User: An arginine stands out from a lysine-rich strand in my target, a polymer-forming cytoskeletal family protein from Planctomycetia, possibly just one domain of it.

The target sequence is: MNQILASSLIFFGMMAGGVSAAADITIRKSGALAWTVDEKGAIRERGKKVGSIDSNGKVRKNGALIGEIESGGTIRRSGSKIGSVESGGKVRKQGRLIGEVNSGGTIRQSGRSWGSSSNCCDDQGRRKVVAVIVFFGGFFN

The starting minibinder is: SDEDRVEHMNPRLVAAFRRLRRAGASDEEILREMARVNREFLRENGIEISEANLRRYVADEFRVLDRLWPLIQ

The predicted pose of the binder on its target:
């Protein structure tokens, strides 16, 4: 696949291709790796699957559907709105701006550095980061 | 994918759906049992939910499982 999919010799420079797995979203809290989200939506904490976020924004903890991040940014816990993430990454709890995940992956809470994320940060990736930090990281506490 | 979504679901919920669907239970009977399983699991985990929101969540999960029935029988 990788040799013949580099089937155009003119294009092989862009196929610089070792073995590669799809890169996980990584989330660090205070400098320490805390969570990953893989391409299938599994959320791991220190390598242990603790939940998931699916392509429709449904958030599960240990298999139980506990909430969701809607495509418009609404954050719901047990079906009730608890906040939002805007396009551009601003995060609100009950309407109050409390944080941000920017396009570079920096995570701020109340104006202070809270953590960072990697391999994430178009709007969909930011929604996944926000789901993790809100539902598993205590970001709204 | 839909298959990934089922992989993430509570195994007790998926098992209840499969058992009742194989037995020829009605959609309503399946939804009722799925609601019971979900309510129990959420309670075990200290998670509050209204009955209306529980019904909405169960309906969403039912729809996914029903769509994938040919693959998960």
């Amino acid at each position: 696949m990788n040799q013949i999919l580099a089937s155009s010799l003119i294009f092989f420079g862009m196929m610089a291709g070792g073995v590669s797995a799809a890169a996980d979203i990584t989330i660090r809290k205070s400098g320490a790796l805390a969570w990953t989200v893989d391409e299938k939506g599994a959320i791991r904490e220190r390598g242990k699957k603790v939940g998931s976020i699916d392509s429709n924004g449904k958030v599960r903890k240990n298999g139980a559907l506990i909430g969701e991040i809607e495509s418009g940014g609404t954050i719901r816990r047990s079906g009730s709105k608890i906040g939002s993430v805007e396009s551009g990454g601003k995060v609100r709890k009950q309407g109050r701006l409390i944080g941000e995940v920017n396009s570079g992956g920096t995570i701020r809470q109340s104006g202070r550095s809270w953590g960072s994320s990697s391999n994430c940060c178009d709007d969909q990736g930011r929604r996944k980061v926000v789901a993790v930090i809100v539902f598993f990281g205590g970001f709204f506490n | 994918s839909d298959e990934d979504r089922v992989e993430h679901m509570n195994p007790r919920l998926v098992a209840a759906f499969r058992r009742l669907r194989r037995a020829g239970a009605s959609d309503e009977e399946i939804l009722r049992e799925m609601a019971r399983v979900n309510r129990e699991f959420l309670r075990e985990n200290g998670i509050e939910i209204s009955e209306a929101n529980l019904r909405r969540y169960v309906a969403d999960e039912f729809r996914v499982l029903d769509r994938l029935w040919p693959l998960i029988q």

How do they meet?

Model: That arginine is the target's R60, on a surface of strands and glycine-containing turns. The binder's first helix lies against target K40, A42, S52 and D54, its third against N62 and A64, and its fourth against R60, L65, E68 and the S78–G79 turn. All structures and binding outcomes here are computational estimates, and none has been measured. Each step mutates the template, meaning the best binder so far.

User: What does L54->A do? This leucine in the binder's fourth helix has no steady contact with the target.

Model: It scores far below the template, and the complex cannot be modelled with confidence. Interface contacts don't explain this, though the leucine may support the binder's own fold.

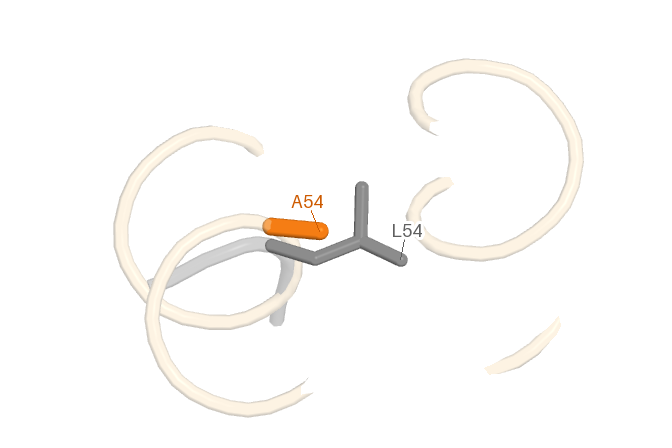
L54->A, with the old side chain gray and the new one orange; target residues, blue in these close-ups, are too distant to appear. In every panel, a dashed line is a polar contact in that particular model; the text counts only contacts that most of the models share.

User: And E61->V, on the same helix? The glutamate forms a salt bridge with target R60 and rests against L65.

Model: The mutation is predicted to be strongly deleterious, with no reliable placement of the binder. Valine cannot pair with arginine, and its branched side chain is less suited to a helix.

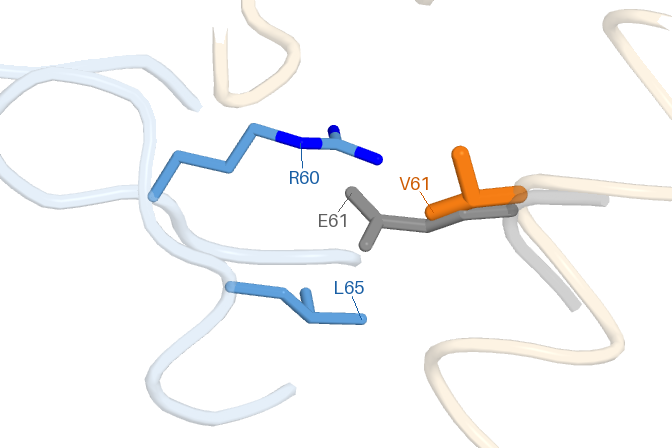
E61->V laid onto the earlier design's pose, beside target R60 and L65.

User: Binder N53, also in helix four, nestles against target S78 and G79 and hydrogen-bonds to the S78 backbone. What about N53->Q?

Model: That is a much poorer predicted binder, and its position is uncertain. Glutamine keeps the amide but carries it one carbon farther out, probably too far for this close fit.

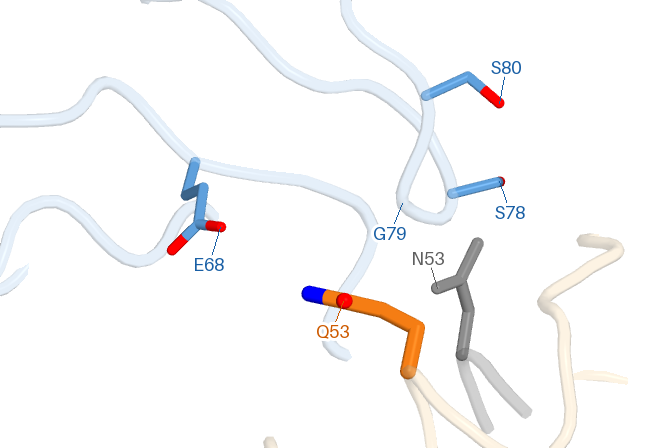
N53->Q near target E68, S78, G79 and S80.

User: What about Y57->L? The binder's tyrosine lies across target L65, S78 and G79, hydrogen-bonding to E68 and the G79 backbone.

Model: It is predicted to bind far more weakly, and no dependable arrangement emerges. Leucine is hydrophobic, but lacks the flat ring and hydroxyl that seem to suit this partly polar patch.

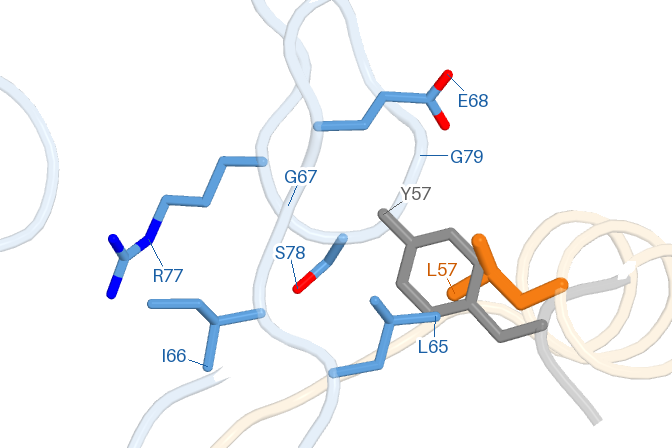
Y57->L among target residues including L65, E68, S78 and G79.

User: N53->D keeps the size of the asparagine that bonds to the target's S78 backbone. How does it fare?

Model: It falls far below the template, without a trustworthy pose. Aspartate adds a negative charge and cannot donate a hydrogen bond. Taken with the glutamine result, this suggests that both length and a neutral amide matter.

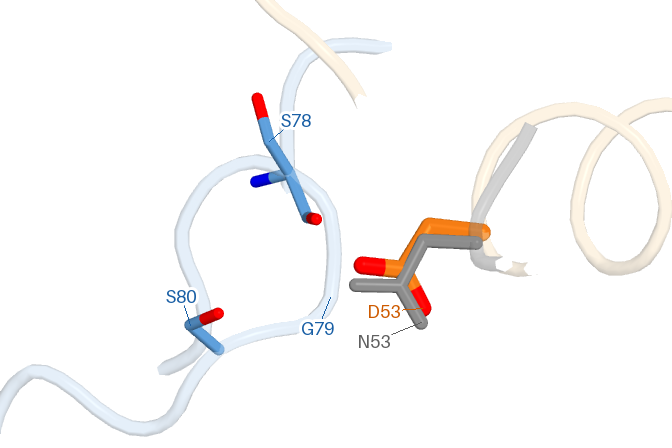
N53->D beside target S78, G79 and S80.

User: Binder R56, in helix four, makes a salt bridge with target E68 but sits near the like-charged K58. What does R56->Y give?

Model: A poorer predicted binder, whose placement is unresolved. Tyrosine removes the repulsion along with the salt bridge, and a rigid ring may fit here less well than a flexible, charged chain.

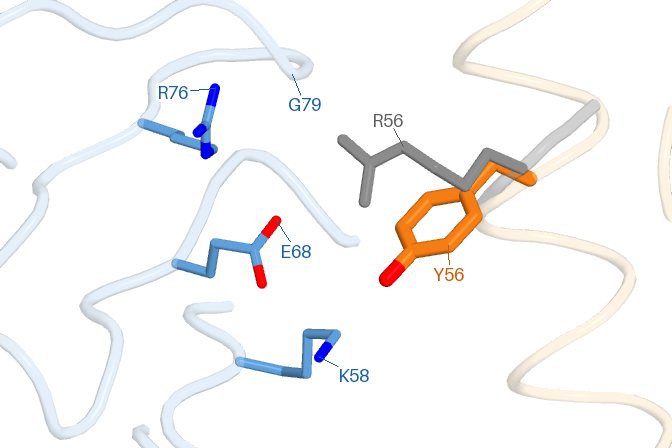
R56->Y near target K58, E68, R76 and G79.

User: R5->E reverses a charge in the binder's first helix, where the arginine touches target D54 and forms a salt bridge with it. What happens?

Model: The variant scores far above the template and replaces it. E5 now lies against target K58 and R60 and forms salt bridges with both, while binder Y57 gains packing against E68. Attraction to those basic residues apparently outweighs having the acidic D54 nearby.

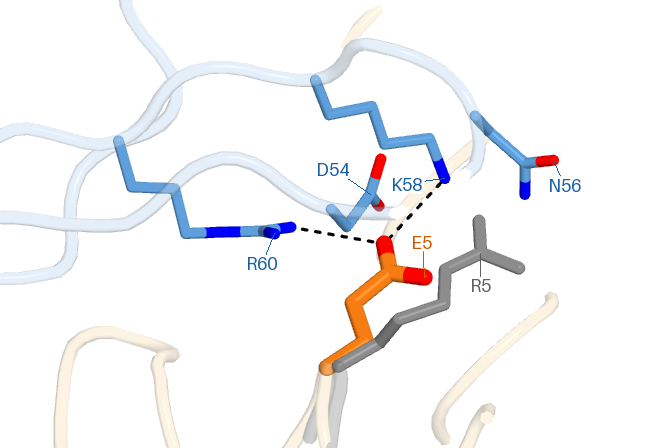
R5->E among target D54, N56, K58 and R60.

User: With E5 in place, what about N10->L? This loop residue touches target G63, and their backbones share a hydrogen bond.

Model: The prediction is strongly deleterious, with no convincing docked structure. Leucine could in principle make the same backbone bond, so asparagine may be needed to shape the loop that presents it.

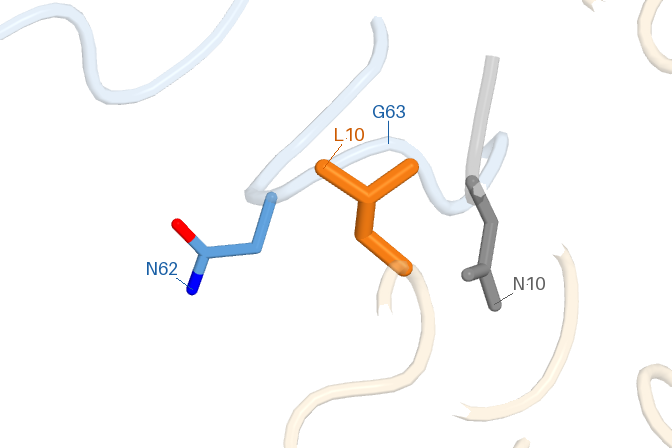
N10->L beside target N62 and G63.

User: How does N53->D do on this template? The asparagine still touches the target's S78–G79 turn and bonds to its backbone.

Model: Again it is predicted to bind much more weakly, and the pose is unreliable. The glutamate at position 5 does not rescue it, consistent with a local need for the amide.

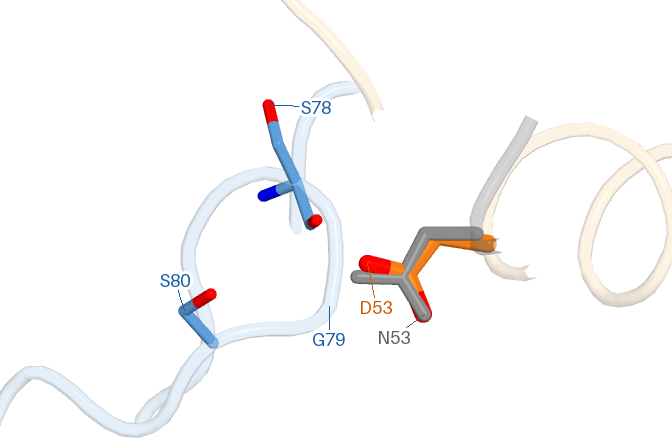
N53->D against target S78, G79 and S80.

User: Binder R56 now only grazes target E68 and G79. What comes of R56->M?

Model: It scores below the template. Methionine just brushes G79 and no longer reaches E68. Such faint contacts explain little, but both substitutions here remove a positive charge, which may help near E68 or within the binder.

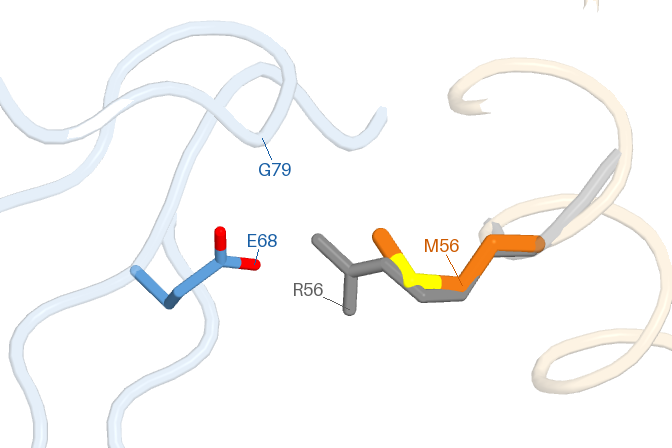
R56->M near target E68 and G79.

User: And E61->D, which shortens the acid that pairs with target R60 and leans on L65?

Model: This is a poorer predicted binder. Aspartate keeps the salt bridge but loses the L65 contact, and binder E5 stops packing against R60. Charge seems to do only part of the job, with glutamate's extra carbon supplying useful packing.

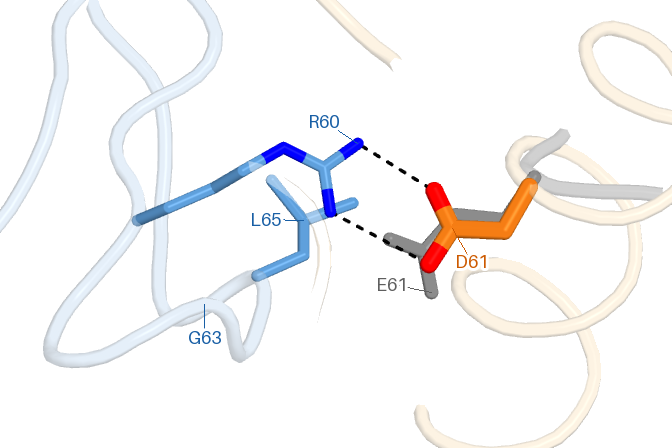
E61->D near target R60, G63 and L65.

User: Binder Y57 now covers target L65, I66, E68, S78 and G79, with hydrogen bonds to E68 and the G79 backbone. What about Y57->W?

Model: Predicted binding is far weaker, and the model cannot settle on a pose. Tryptophan is aromatic, but it is bulkier and has no hydroxyl, so it probably cannot reproduce tyrosine's fit.

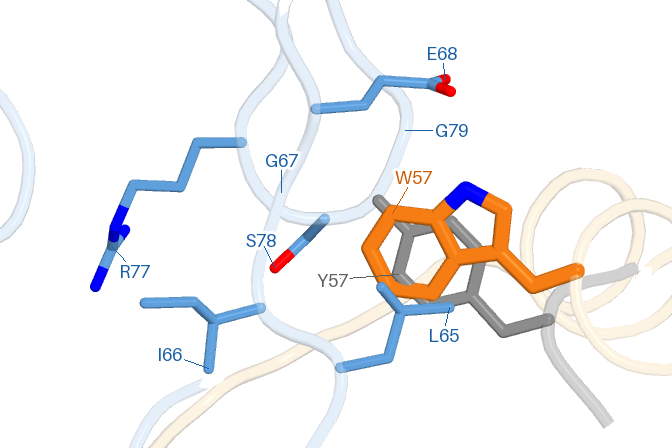
Y57->W among target residues including L65, I66, E68 and G79.

User: And Y57->L on this template, replacing that same ring and its bonds to target E68 and G79?

Model: It scores far below the template here too, with no credible placement. Neither a smaller nor a larger hydrophobic residue stands in for tyrosine, which points to its shape and hydrogen bonding.

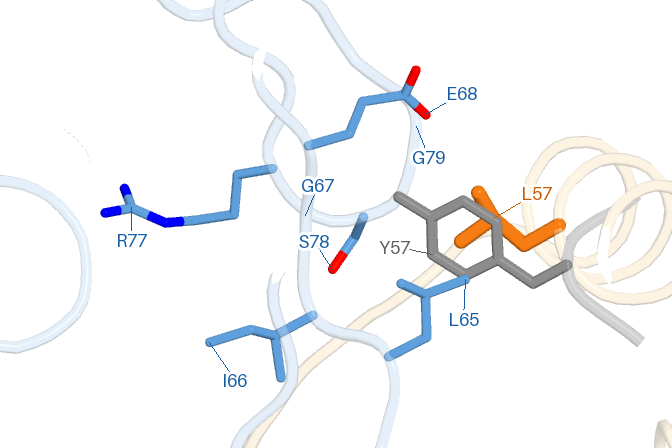
Y57->L among target residues including L65, I66, E68 and G79.

User: Binder M9, in the loop after helix one, makes only glancing contact with target R60 and G63. What does M9->S do?

Model: It is predicted to be highly deleterious, leaving the complex poorly defined. Those slight contacts don't account for so large a loss. Methionine may brace the loop that carries N10.

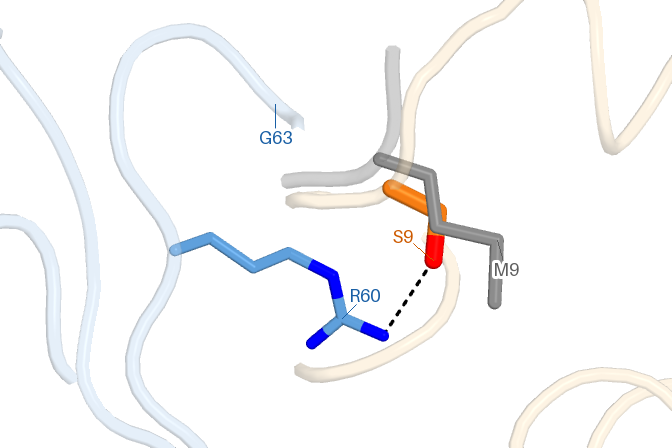
M9->S near target R60 and G63.

User: What about F41->N in the binder's third helix? The phenylalanine rests on target N62 and A64.

Model: This is a better predicted binder and becomes the template. N41 keeps the contact with A64 but not N62, which now hydrogen-bonds to binder N45. Binder Y57 also loses its packing against I66. The target's turn is largely polar, and removing the ring may let polar groups approach it.

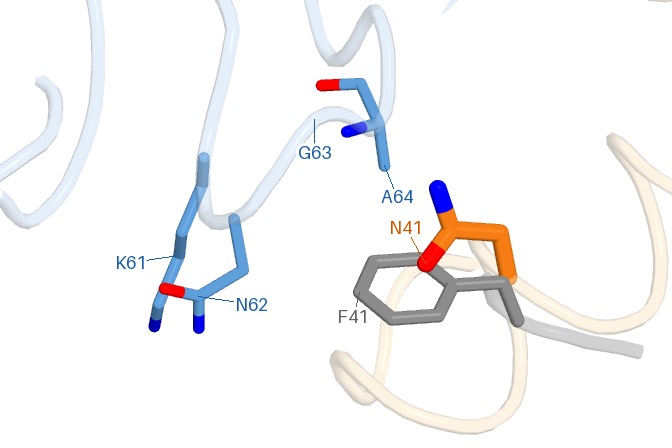
F41->N beside target K61, N62, G63 and A64.

User: N45->Q lengthens that neighbouring helix-three residue, the one now bonded to target N62. How does it do?

Model: It is predicted to bind more tightly, and is carried forward. Q45 keeps the N62 hydrogen bond, adds one to the target's K61 backbone, and lies against both residues. Binder N41 now bonds to the N62 backbone, and binder L42 touches A64. The longer reach probably seats this helix more snugly on the turn.

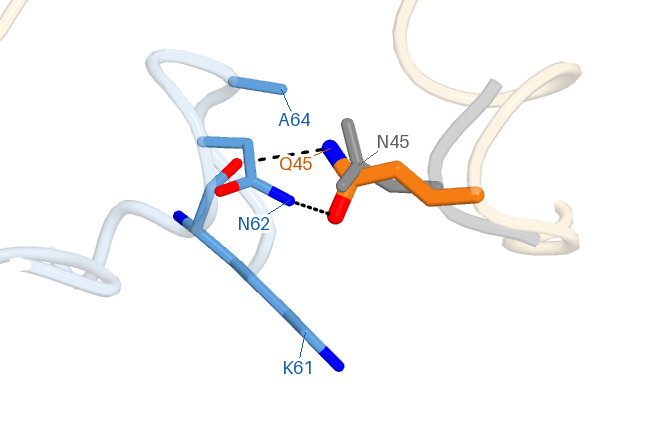
N45->Q beside target K61, N62 and A64.

User: And L68->A? This leucine, late in the binder's fourth helix, makes no lasting contact with the target.

Model: The mutation is predicted to be neutral, so the template stays. Alanine makes no steady contact either. Elsewhere, binder E5 shifts toward target D54, losing its K58 salt bridge and its packing on K58 and R60, while binder E61 gains packing on R60. These shifts have no clear net effect.

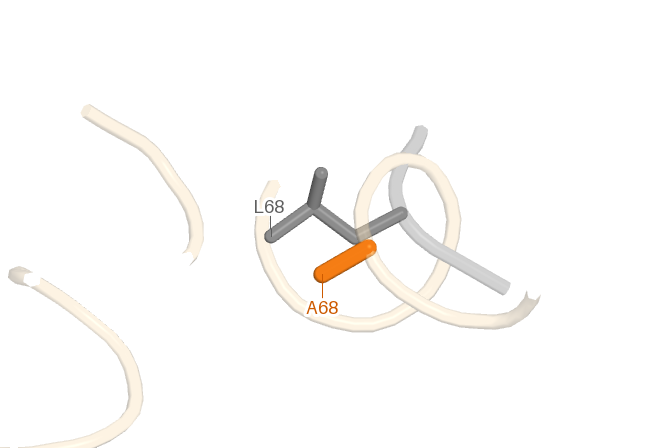
L68->A, with no target residue close enough to be drawn.

User: Which design comes out best overall?

Model: The one combining R5->E, F41->N and N45->Q. It scores far above the starting binder, and its interface is modelled with confidence.

Its sequence is: SDEDEVEHMNPRLVAAFRRLRRAGASDEEILREMARVNRENLREQGIEISEANLRRYVADEFRVLDRLWPLIQ

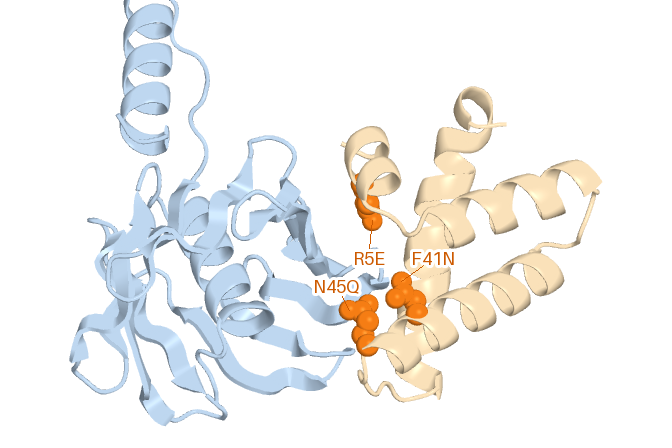
The whole final complex, with the target pale blue, the binder pale orange and the side chains that differ from the start as orange spheres.

User: So what does this target want from a binder?

Model: The predictions favor acids facing the target's K58 and R60. Glutamate at binder position 5 pairs with both, and glutamate at 61 pairs with R60 while reaching L65. Binder D60 also pairs with K58 in the final model, though it is untested, as are the contacts from binder D4, H8 and the loop at 47–49.

The target's turns appear to want polar groups of the right length. That means asparagine at binder 53 for the S78 backbone, tyrosine at 57 for E68 and G79, and asparagine at 41 with glutamine at 45 for K61 and N62.

The predictions argue against arginine at binder position 5, a shorter or uncharged residue at 61, and the replacements tried at 53, 56 and 57, even conservative ones. They also favor keeping binder N10, with its backbone bond to target G63, along with M9 and L54. Those two hardly meet the target, if at all, so a lack of contacts does not make a residue safe to trim.